Engineer: The target is the bacterial preprotein translocase subunit SecA.

Target sequence: MIGTVLKKVIGSKNERDLKKLQPLVACINDLEAEVNKLKDHQLQAKTPEFKERIERGEPLDEILPEAFAVVRETSRRVLGERHFDAQLIGGIVLHKGKIAEMKTGEGKTLASTLPAYINALK

Starting minibinder: DDLIRRIARELPSEREFRRVWRVNFYLFIGPLSDDDDDDDDDDFGDRAERFFRSLYIVFLAIRARERAQ

A model of the two together, with the target as the first chain:
């Protein structure tokens, strides 16, 4: 018995989709140290900055890693809960309009914070 | 709007909805303070409450529409 049984539940299609998301997850994680250092007002200032960039025509996908890093830090401060990689992936999946198959109570709420923020920036 | 509907579908309860939107309240409603001090709470609290109630009403309307189908 091995972790292979768990991967069989996910399926190969989902596995290929998840591999495409790894660079995004890595980018989000690379931003953690600098975002963690921001004071509350600096963290909150990211919202008008992101809105201005969108207004100038920057695609949401270019902003996505920074936005998710900001949301993760905010969730850590406000809710006391830090997103795990699986929750970041869930948020990206929801953002792209796909169904995130996550078990009840395992992070749908945290995963949902991510696309909720990005969509609200428009 | 389609994204908001998907999120509403994934959240099981008002409690979970409140948690999602508290993060948004912090990032959208928490005004930058030029000063200092220990607070900016009165204005922040009122705007956060109004923002939350507006989004919650939309959330309930979406859920009611989905259940009617």

Analyst: Every structure and change in binding here is predicted, not measured.

Engineer: Would Leu3→Lys, Arg19→Asp and Leu27→Phe be a step backward for this binder?

Analyst: Yes, predicted binding worsens greatly, and no reliable pose emerges. In the starting design, Arg19 forms a salt bridge with target Glu81, which aspartate would probably repel. Leu27 nestles against target Val70, Thr74 and Tyr117, where a ring may not fit. The mutations come together, so none can be singled out.

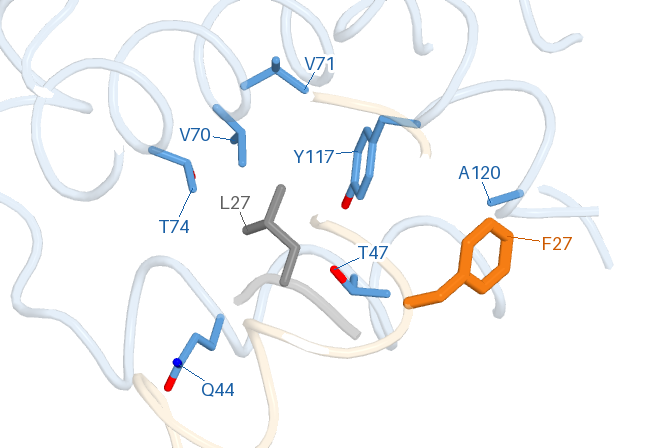
Leu27→Phe laid onto the starting pose near target Val70, Thr74 and Tyr117, with the old side chain gray, the new orange and target residues blue. Dashes in these pictures mark polar contacts in a single prediction; only those that persist from model to model count as bonds in the text.

Engineer: If the binder carried Leu3→Phe, would its binding get stronger?

Analyst: No, predicted binding stays about the same. Phenylalanine keeps leucine's first-helix contacts with target Pro115 and Asn119 and adds Ala116, while binder Val20 loses target Ser112. There seems to be room for a ring, but little reward.

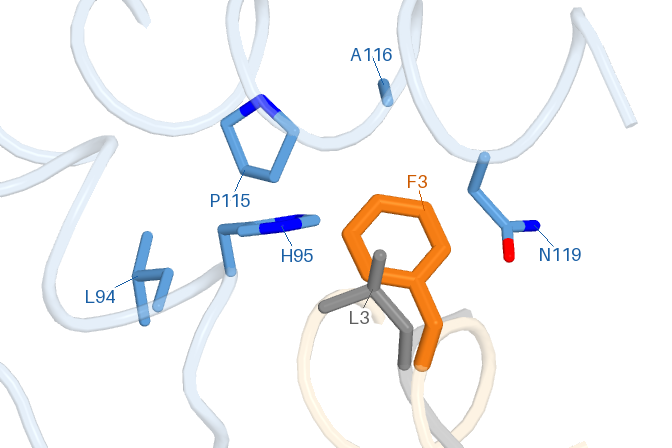
Leu3→Phe beside target Pro115, Ala116 and Asn119.

Engineer: Consider Glu10→Asp, Val20→Phe, Asn24→Val and Leu32→Glu. Do they raise, lower or preserve binding?

Analyst: They lower predicted binding, leaving the pose uncertain. Shortening Glu10 could strain its salt bridge with target Lys108, and enlarging Val20 could crowd target Thr109, Ser112 and Thr113. Asn24 touches target Tyr117, while Leu32, in a loop, has no lasting contact.

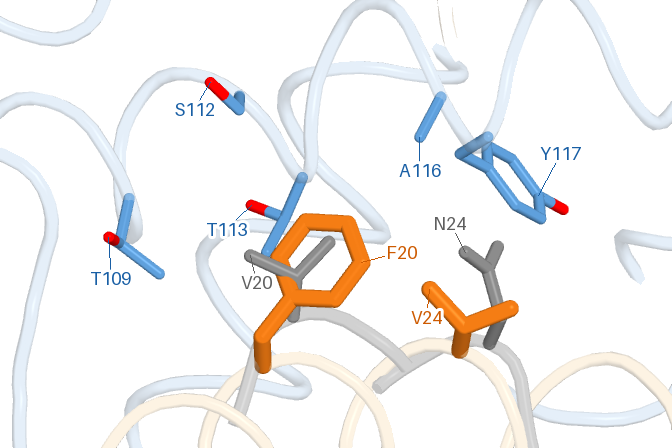
Val20→Phe and Asn24→Val near target Thr109, Thr113 and Tyr117.

Engineer: Is binding preserved, improved or reduced following Tyr26→Met and Phe28→Gln?

Analyst: Reduced, in the prediction, with no dependable pose. Both rings belong to the binder's second helix. Tyr26 lies against target Gln44, Thr74 and Val78 and hydrogen-bonds to Asp40; Phe28 covers target Tyr117, Ala120 and Leu121. Flexible replacements probably cover these surfaces less well.

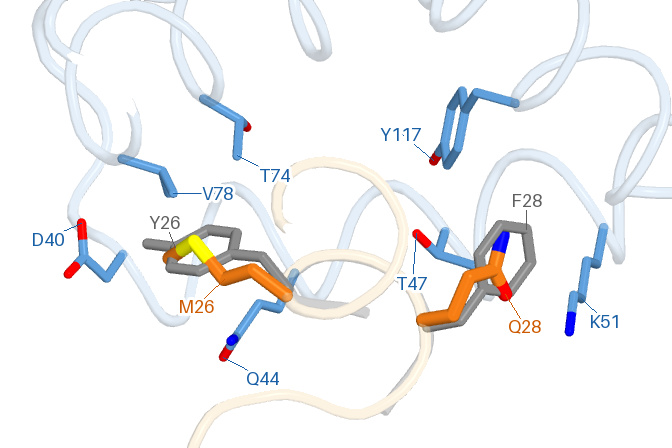
Tyr26→Met and Phe28→Gln near target Asp40, Val78 and Tyr117.

Engineer: Would Leu3→Ala, Asn24→Val and Tyr26→Phe set the binder back?

Analyst: No, the prediction is more like standing still. Ala3 lets go of the target, while Val24 adds target Ala116 to its Tyr117 contact. Phe26 loses the hydrogen bond to target Asp40 but keeps the ring's other contacts. The hydroxyl looks dispensable, unless gains and losses cancel.

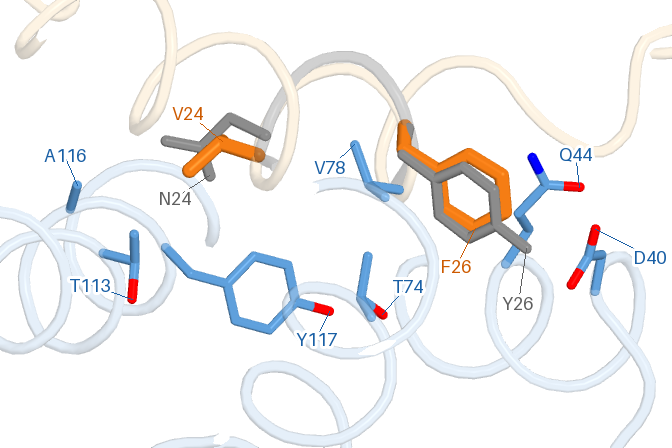
Tyr26→Phe and Asn24→Val with target Asp40, Thr74, Ala116 and Tyr117.

Engineer: With Leu27→Tyr alone, would binding get stronger?

Analyst: No, it is predicted to weaken sharply, and no trustworthy pose remains. This time the loss belongs to one position. The pocket between target Val70, Thr74 and Tyr117 apparently suits leucine's branched, nonpolar shape and cannot accommodate a long ring with a polar tip.

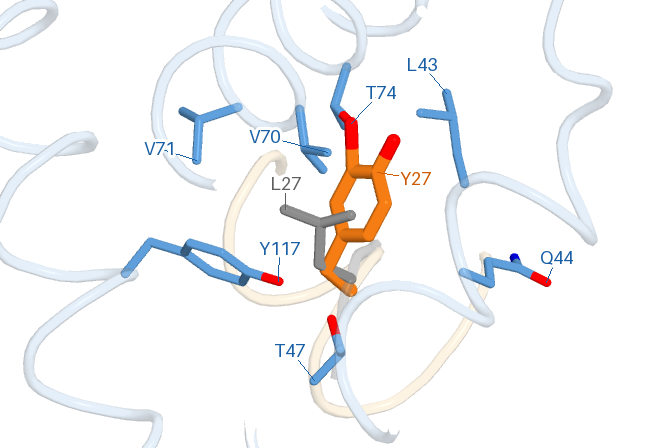
Leu27→Tyr among target Val70, Thr74 and Tyr117.

Engineer: Consider Val20→Gln. Does it raise, lower or preserve binding?

Analyst: It lowers predicted binding, and the binder's placement becomes unclear. Valine sits against target Thr109, Ser112 and Thr113. Those residues are polar, but threonine also offers a methyl group, and a compact nonpolar neighbor probably fits better than a longer amide.

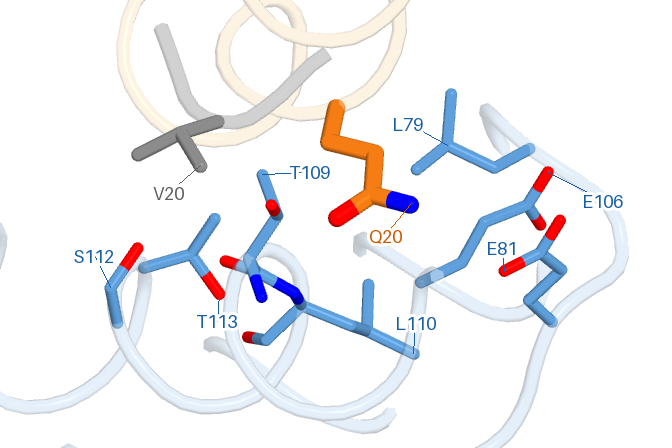
Val20→Gln near target Thr109, Ser112 and Thr113.

Engineer: Is binding preserved, improved or reduced after Arg22→Gln, Val23→Thr and Tyr26→Phe?

Analyst: The prediction is reduced binding, without a settled pose. Phe26 was tolerated in an earlier combination, so suspicion falls on the others. Glutamine may miss Arg22's hydrogen bond to the backbone of target Val78, and threonine brings a hydroxyl to where Val23 meets target Thr74, Ser75 and Leu79.

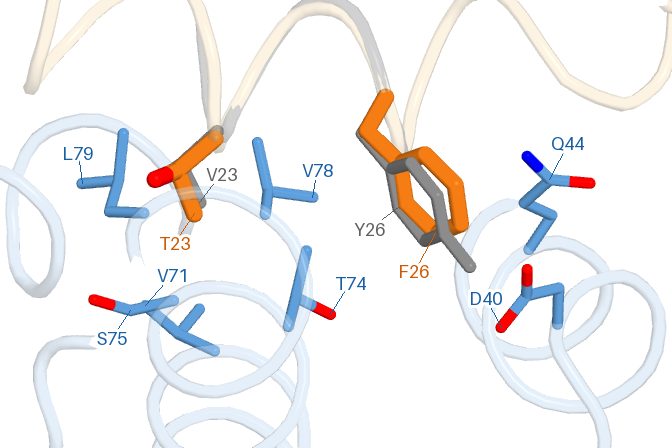
Tyr26→Phe and Val23→Thr beside target Thr74, Ser75, Val78 and Leu79.

Engineer: Would Leu3→Tyr, Glu16→Phe, Leu27→Tyr and Leu32→His be a step backward?

Analyst: Yes, a large one in predicted binding, with no credible pose. Tyr27 was very damaging alone and could account for this. That leaves us unable to judge the other mutations, including the ring replacing Glu16 beside target Thr109.

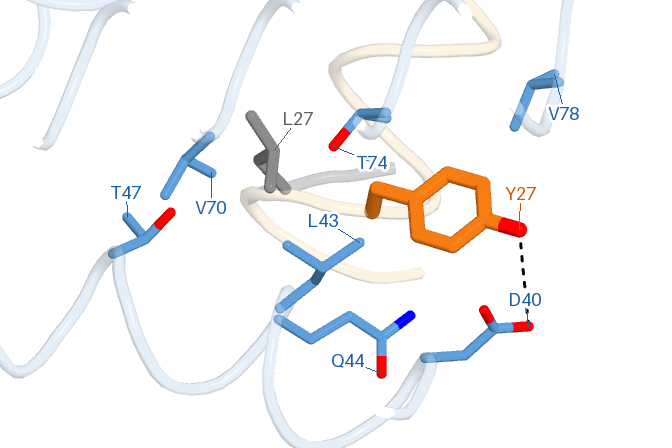
Leu27→Tyr near target Leu43, Thr47, Val70 and Thr74.

Engineer: If the binder carried Glu10→Asp and Tyr26→His, would it bind more strongly?

Analyst: No, modelled binding weakens, and the pose is unresolved. Aspartate keeps the charge but has less reach toward target Lys108. Histidine offers target Thr74 and Val78 a smaller, more polar ring. Either could be responsible.

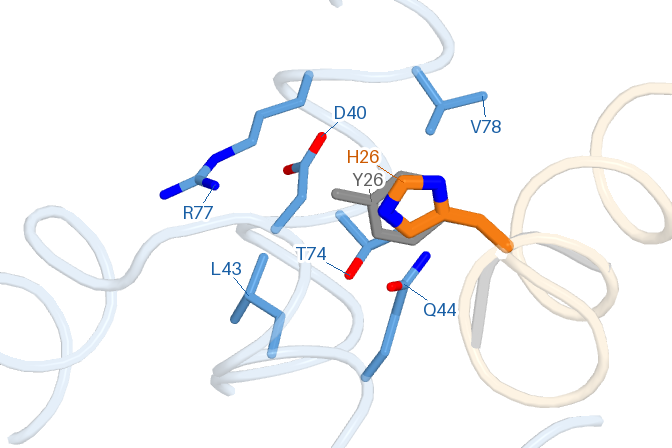
Tyr26→His near target Asp40, Gln44, Thr74 and Val78.

Engineer: Consider Ile7→Leu. Does it raise, lower or preserve binding?

Analyst: It roughly preserves predicted binding. This first-helix side chain trades target Pro115 and Ala116 for Ser112, so a similarly sized nonpolar group seems to serve equally well. The starting design remains the current lead.

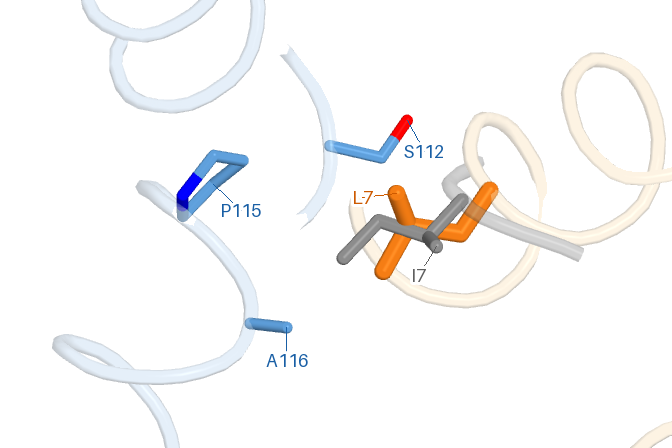
Ile7→Leu beside target Ser112, Pro115 and Ala116.

Engineer: Is binding preserved, improved or reduced following Ile7→Tyr and Glu10→Tyr?

Analyst: Reduced, as computed, with no firm pose. Bulky rings on neighboring helical turns may crowd the target surface from Lys108 to Ala116. The salt bridge to Lys108 also becomes impossible, though these effects can't be separated.

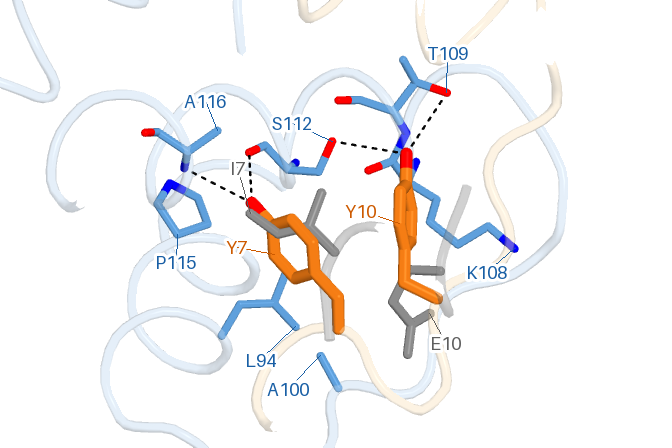
Glu10→Tyr and Ile7→Tyr near target Lys108, Pro115 and Ala116.

Engineer: Would Arg22→His, Tyr26→Ser and Leu27→Ala move the binder backward?

Analyst: Yes, predicted binding falls steeply, and no convincing pose appears. All three side chains shrink, probably withdrawing much of the surface that meets target Val70, Thr74 and Val78. Underfilling position 27 may be as costly as overfilling it, but alanine isn't isolated here.

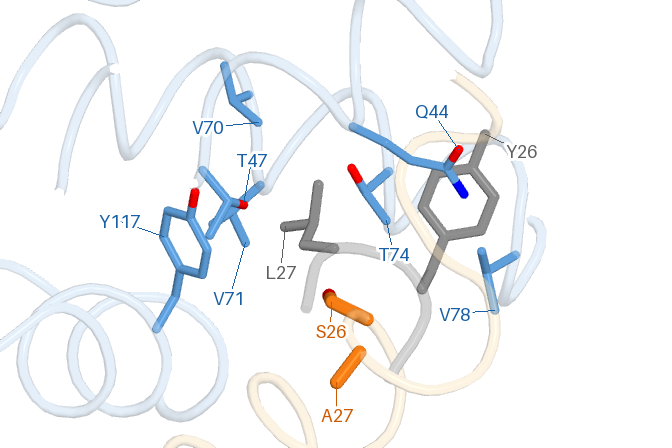
Leu27→Ala and Tyr26→Ser laid onto the starting pose near target Val70, Thr74 and Val78.

Engineer: If the binder carried Phe44→Asn, would its binding get stronger?

Analyst: Yes, it is predicted to strengthen, and this becomes the current lead. Phe44, in the third helix, had no lasting target contact; Asn44 touches target Lys51 and forms a backbone hydrogen bond with it. Binder Arg6 and Glu10 also reach target Leu94, and Phe51 gains Ala116, while Leu3 and Val20 shed some contacts. The benefit may come from the binder reseating itself.

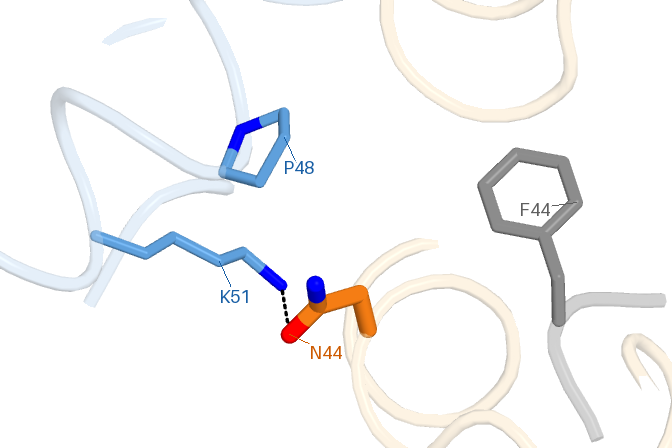
Phe44→Asn near target Pro48 and Lys51, with the old binder laid onto the new pose.

Engineer: Consider Val20→Ala, Tyr26→Arg and Phe51→Arg in that lead. Do they raise, lower or preserve binding?

Analyst: They lower predicted binding drastically, leaving no reliable pose. Alanine may fall short of target Thr113. The arginines put flexible, charged chains where rings covered target Thr74 and Val78 at one site, and Ala116, Asn119 and Ala120 at the other. Each plausibly contributes.

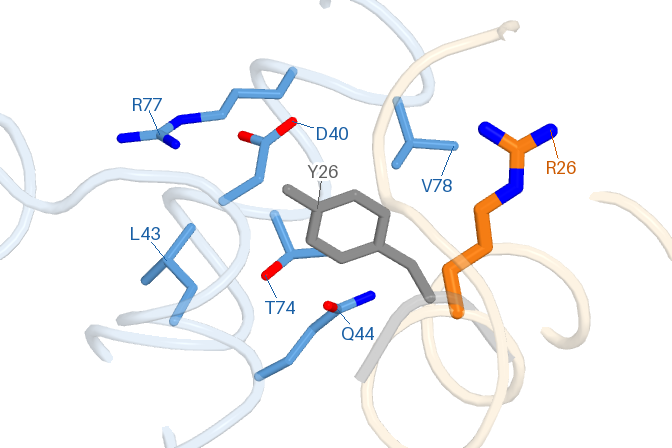
Tyr26→Arg near target Asp40, Thr74, Arg77 and Val78.

Engineer: Is binding preserved, improved or reduced following Leu3→Ala, Glu10→Gln and Arg19→Lys?

Analyst: Improved, by prediction, so all three enter the current lead. Ala3 only grazes target Asn119. Gln10 loses the salt bridge but still rests against target Leu94 and Lys108, suggesting that length matters more than charge there. Lys19 keeps the salt bridge with target Glu81 and the Leu79 contact, and adds Thr109. The credit can't be divided.

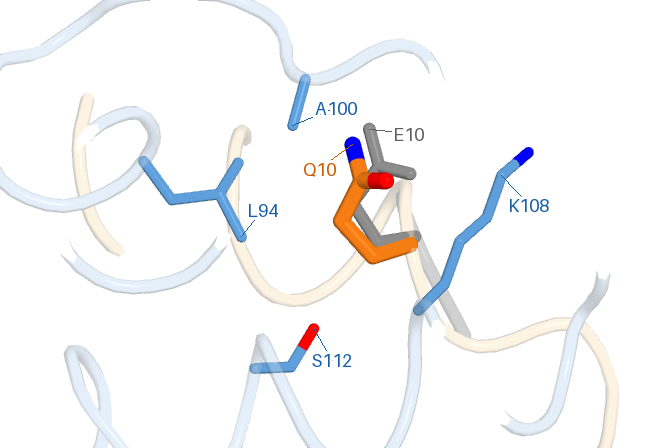
Glu10→Gln beside target Leu94 and Lys108.

Engineer: Would Phe51→Leu be a step backward?

Analyst: Yes, predicted binding worsens. Phenylalanine spans target Ala116, Asn119 and Ala120, whereas leucine reaches only Ala120. Binder Asn44 also loses its hydrogen bond to target Lys51, and binder Phe52 leaves Ala120. The broad ring probably helps seat the third helix.

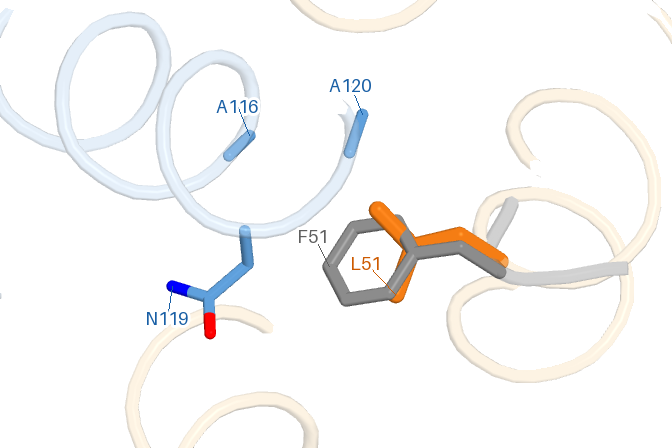
Phe51→Leu against target Ala116, Asn119 and Ala120.

Engineer: With Glu16→Ser and Gly30→Pro, would binding get stronger?

Analyst: Yes, modelled binding strengthens, and both join the current lead. Ser16 keeps the hydrogen bond Glu16 makes to target Thr109 in the previous lead, while removing negative charge near target Glu106. Pro30 gives up glycine's faint contact with target Gln44 but may stiffen the loop. Binder Pro31 now meets target Ala45, and Asn24 hydrogen-bonds to the backbone of target Tyr117, although a few other contacts lapse. Either mutation could drive the gain.

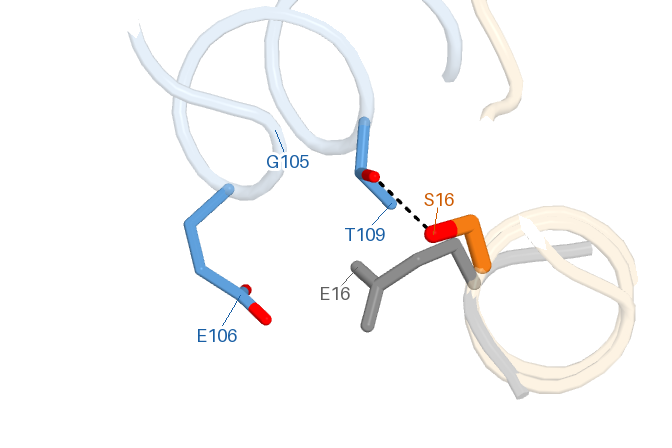
Glu16→Ser near target Gly105, Glu106 and Thr109.

Engineer: Consider Ile29→Val, Asp40→Val, Arg47→Ser and Ala48→Phe. Do they raise, lower or preserve binding?

Analyst: They raise predicted binding, and all four are kept. Arg47 only brushed target Lys122, whereas Ser47 hydrogen-bonds to target Lys51 and the backbone of Ala120. A small polar group plausibly suits these lysines better than another positive charge. In the loop, Val29 settles against target Gln44, and Leu32 gains target His41. Val40 stays clear of the target and Phe48 still only skims its Ala120, so contacts explain little about those two, and no mutation is isolated.

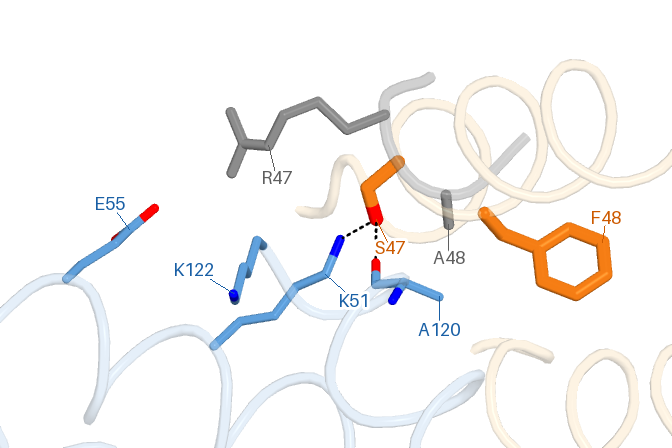
Arg47→Ser and Ala48→Phe near target Lys51, Ala120 and Lys122.

Engineer: Which design comes out best overall?

Analyst: That last one, with a confidently modelled interface and far better predicted binding than the start. It carries Leu3→Ala, Glu10→Gln, Glu16→Ser, Arg19→Lys, Ile29→Val, Gly30→Pro, Asp40→Val, Phe44→Asn, Arg47→Ser and Ala48→Phe.

Final sequence: DDAIRRIARQLPSERSFRKVWRVNFYLFVPPLSDDDDDDVDDDNGDSFERFFRSLYIVFLAIRARERAQ

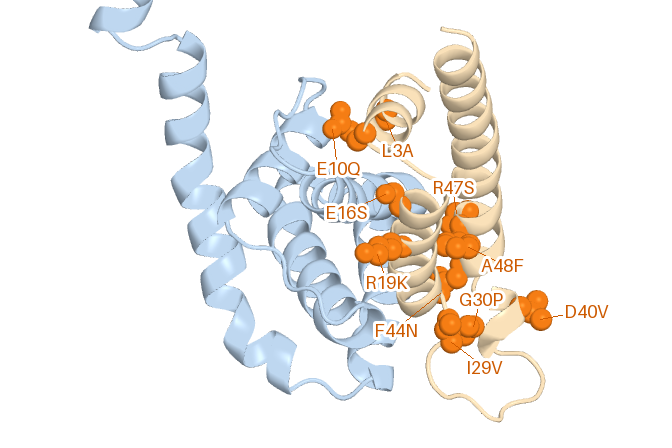
The final complex, with the target pale blue, the binder pale orange and side chains that differ from the start as orange spheres.

Engineer: So what does this target want from a binder?

Analyst: The predictions favor keeping the second helix's nonpolar core: leucine at 27 against target Val70, Thr74 and Tyr117, and valine at 20 beside target Thr113. In the third helix, they favor phenylalanine at 51 over target Ala116 and Ala120. Less directly, they support Val23, Arg22 and aromatic rings at 26 and 28.

Around that core, the favored designs have a positive charge at 19 for target Glu81 and Glu106, serines at 16 and 47 for hydrogen bonds, glutamine at 10, asparagine at 44 and proline at 30. Position 3 is forgiving, and 7 accepts isoleucine or leucine. The clearest things to avoid are tyrosine at 27, glutamine at 20 and shrinking Phe51 to leucine. An acid at 19 and nonaromatic residues at 26 also look unfavorable, though they appear only alongside other mutations.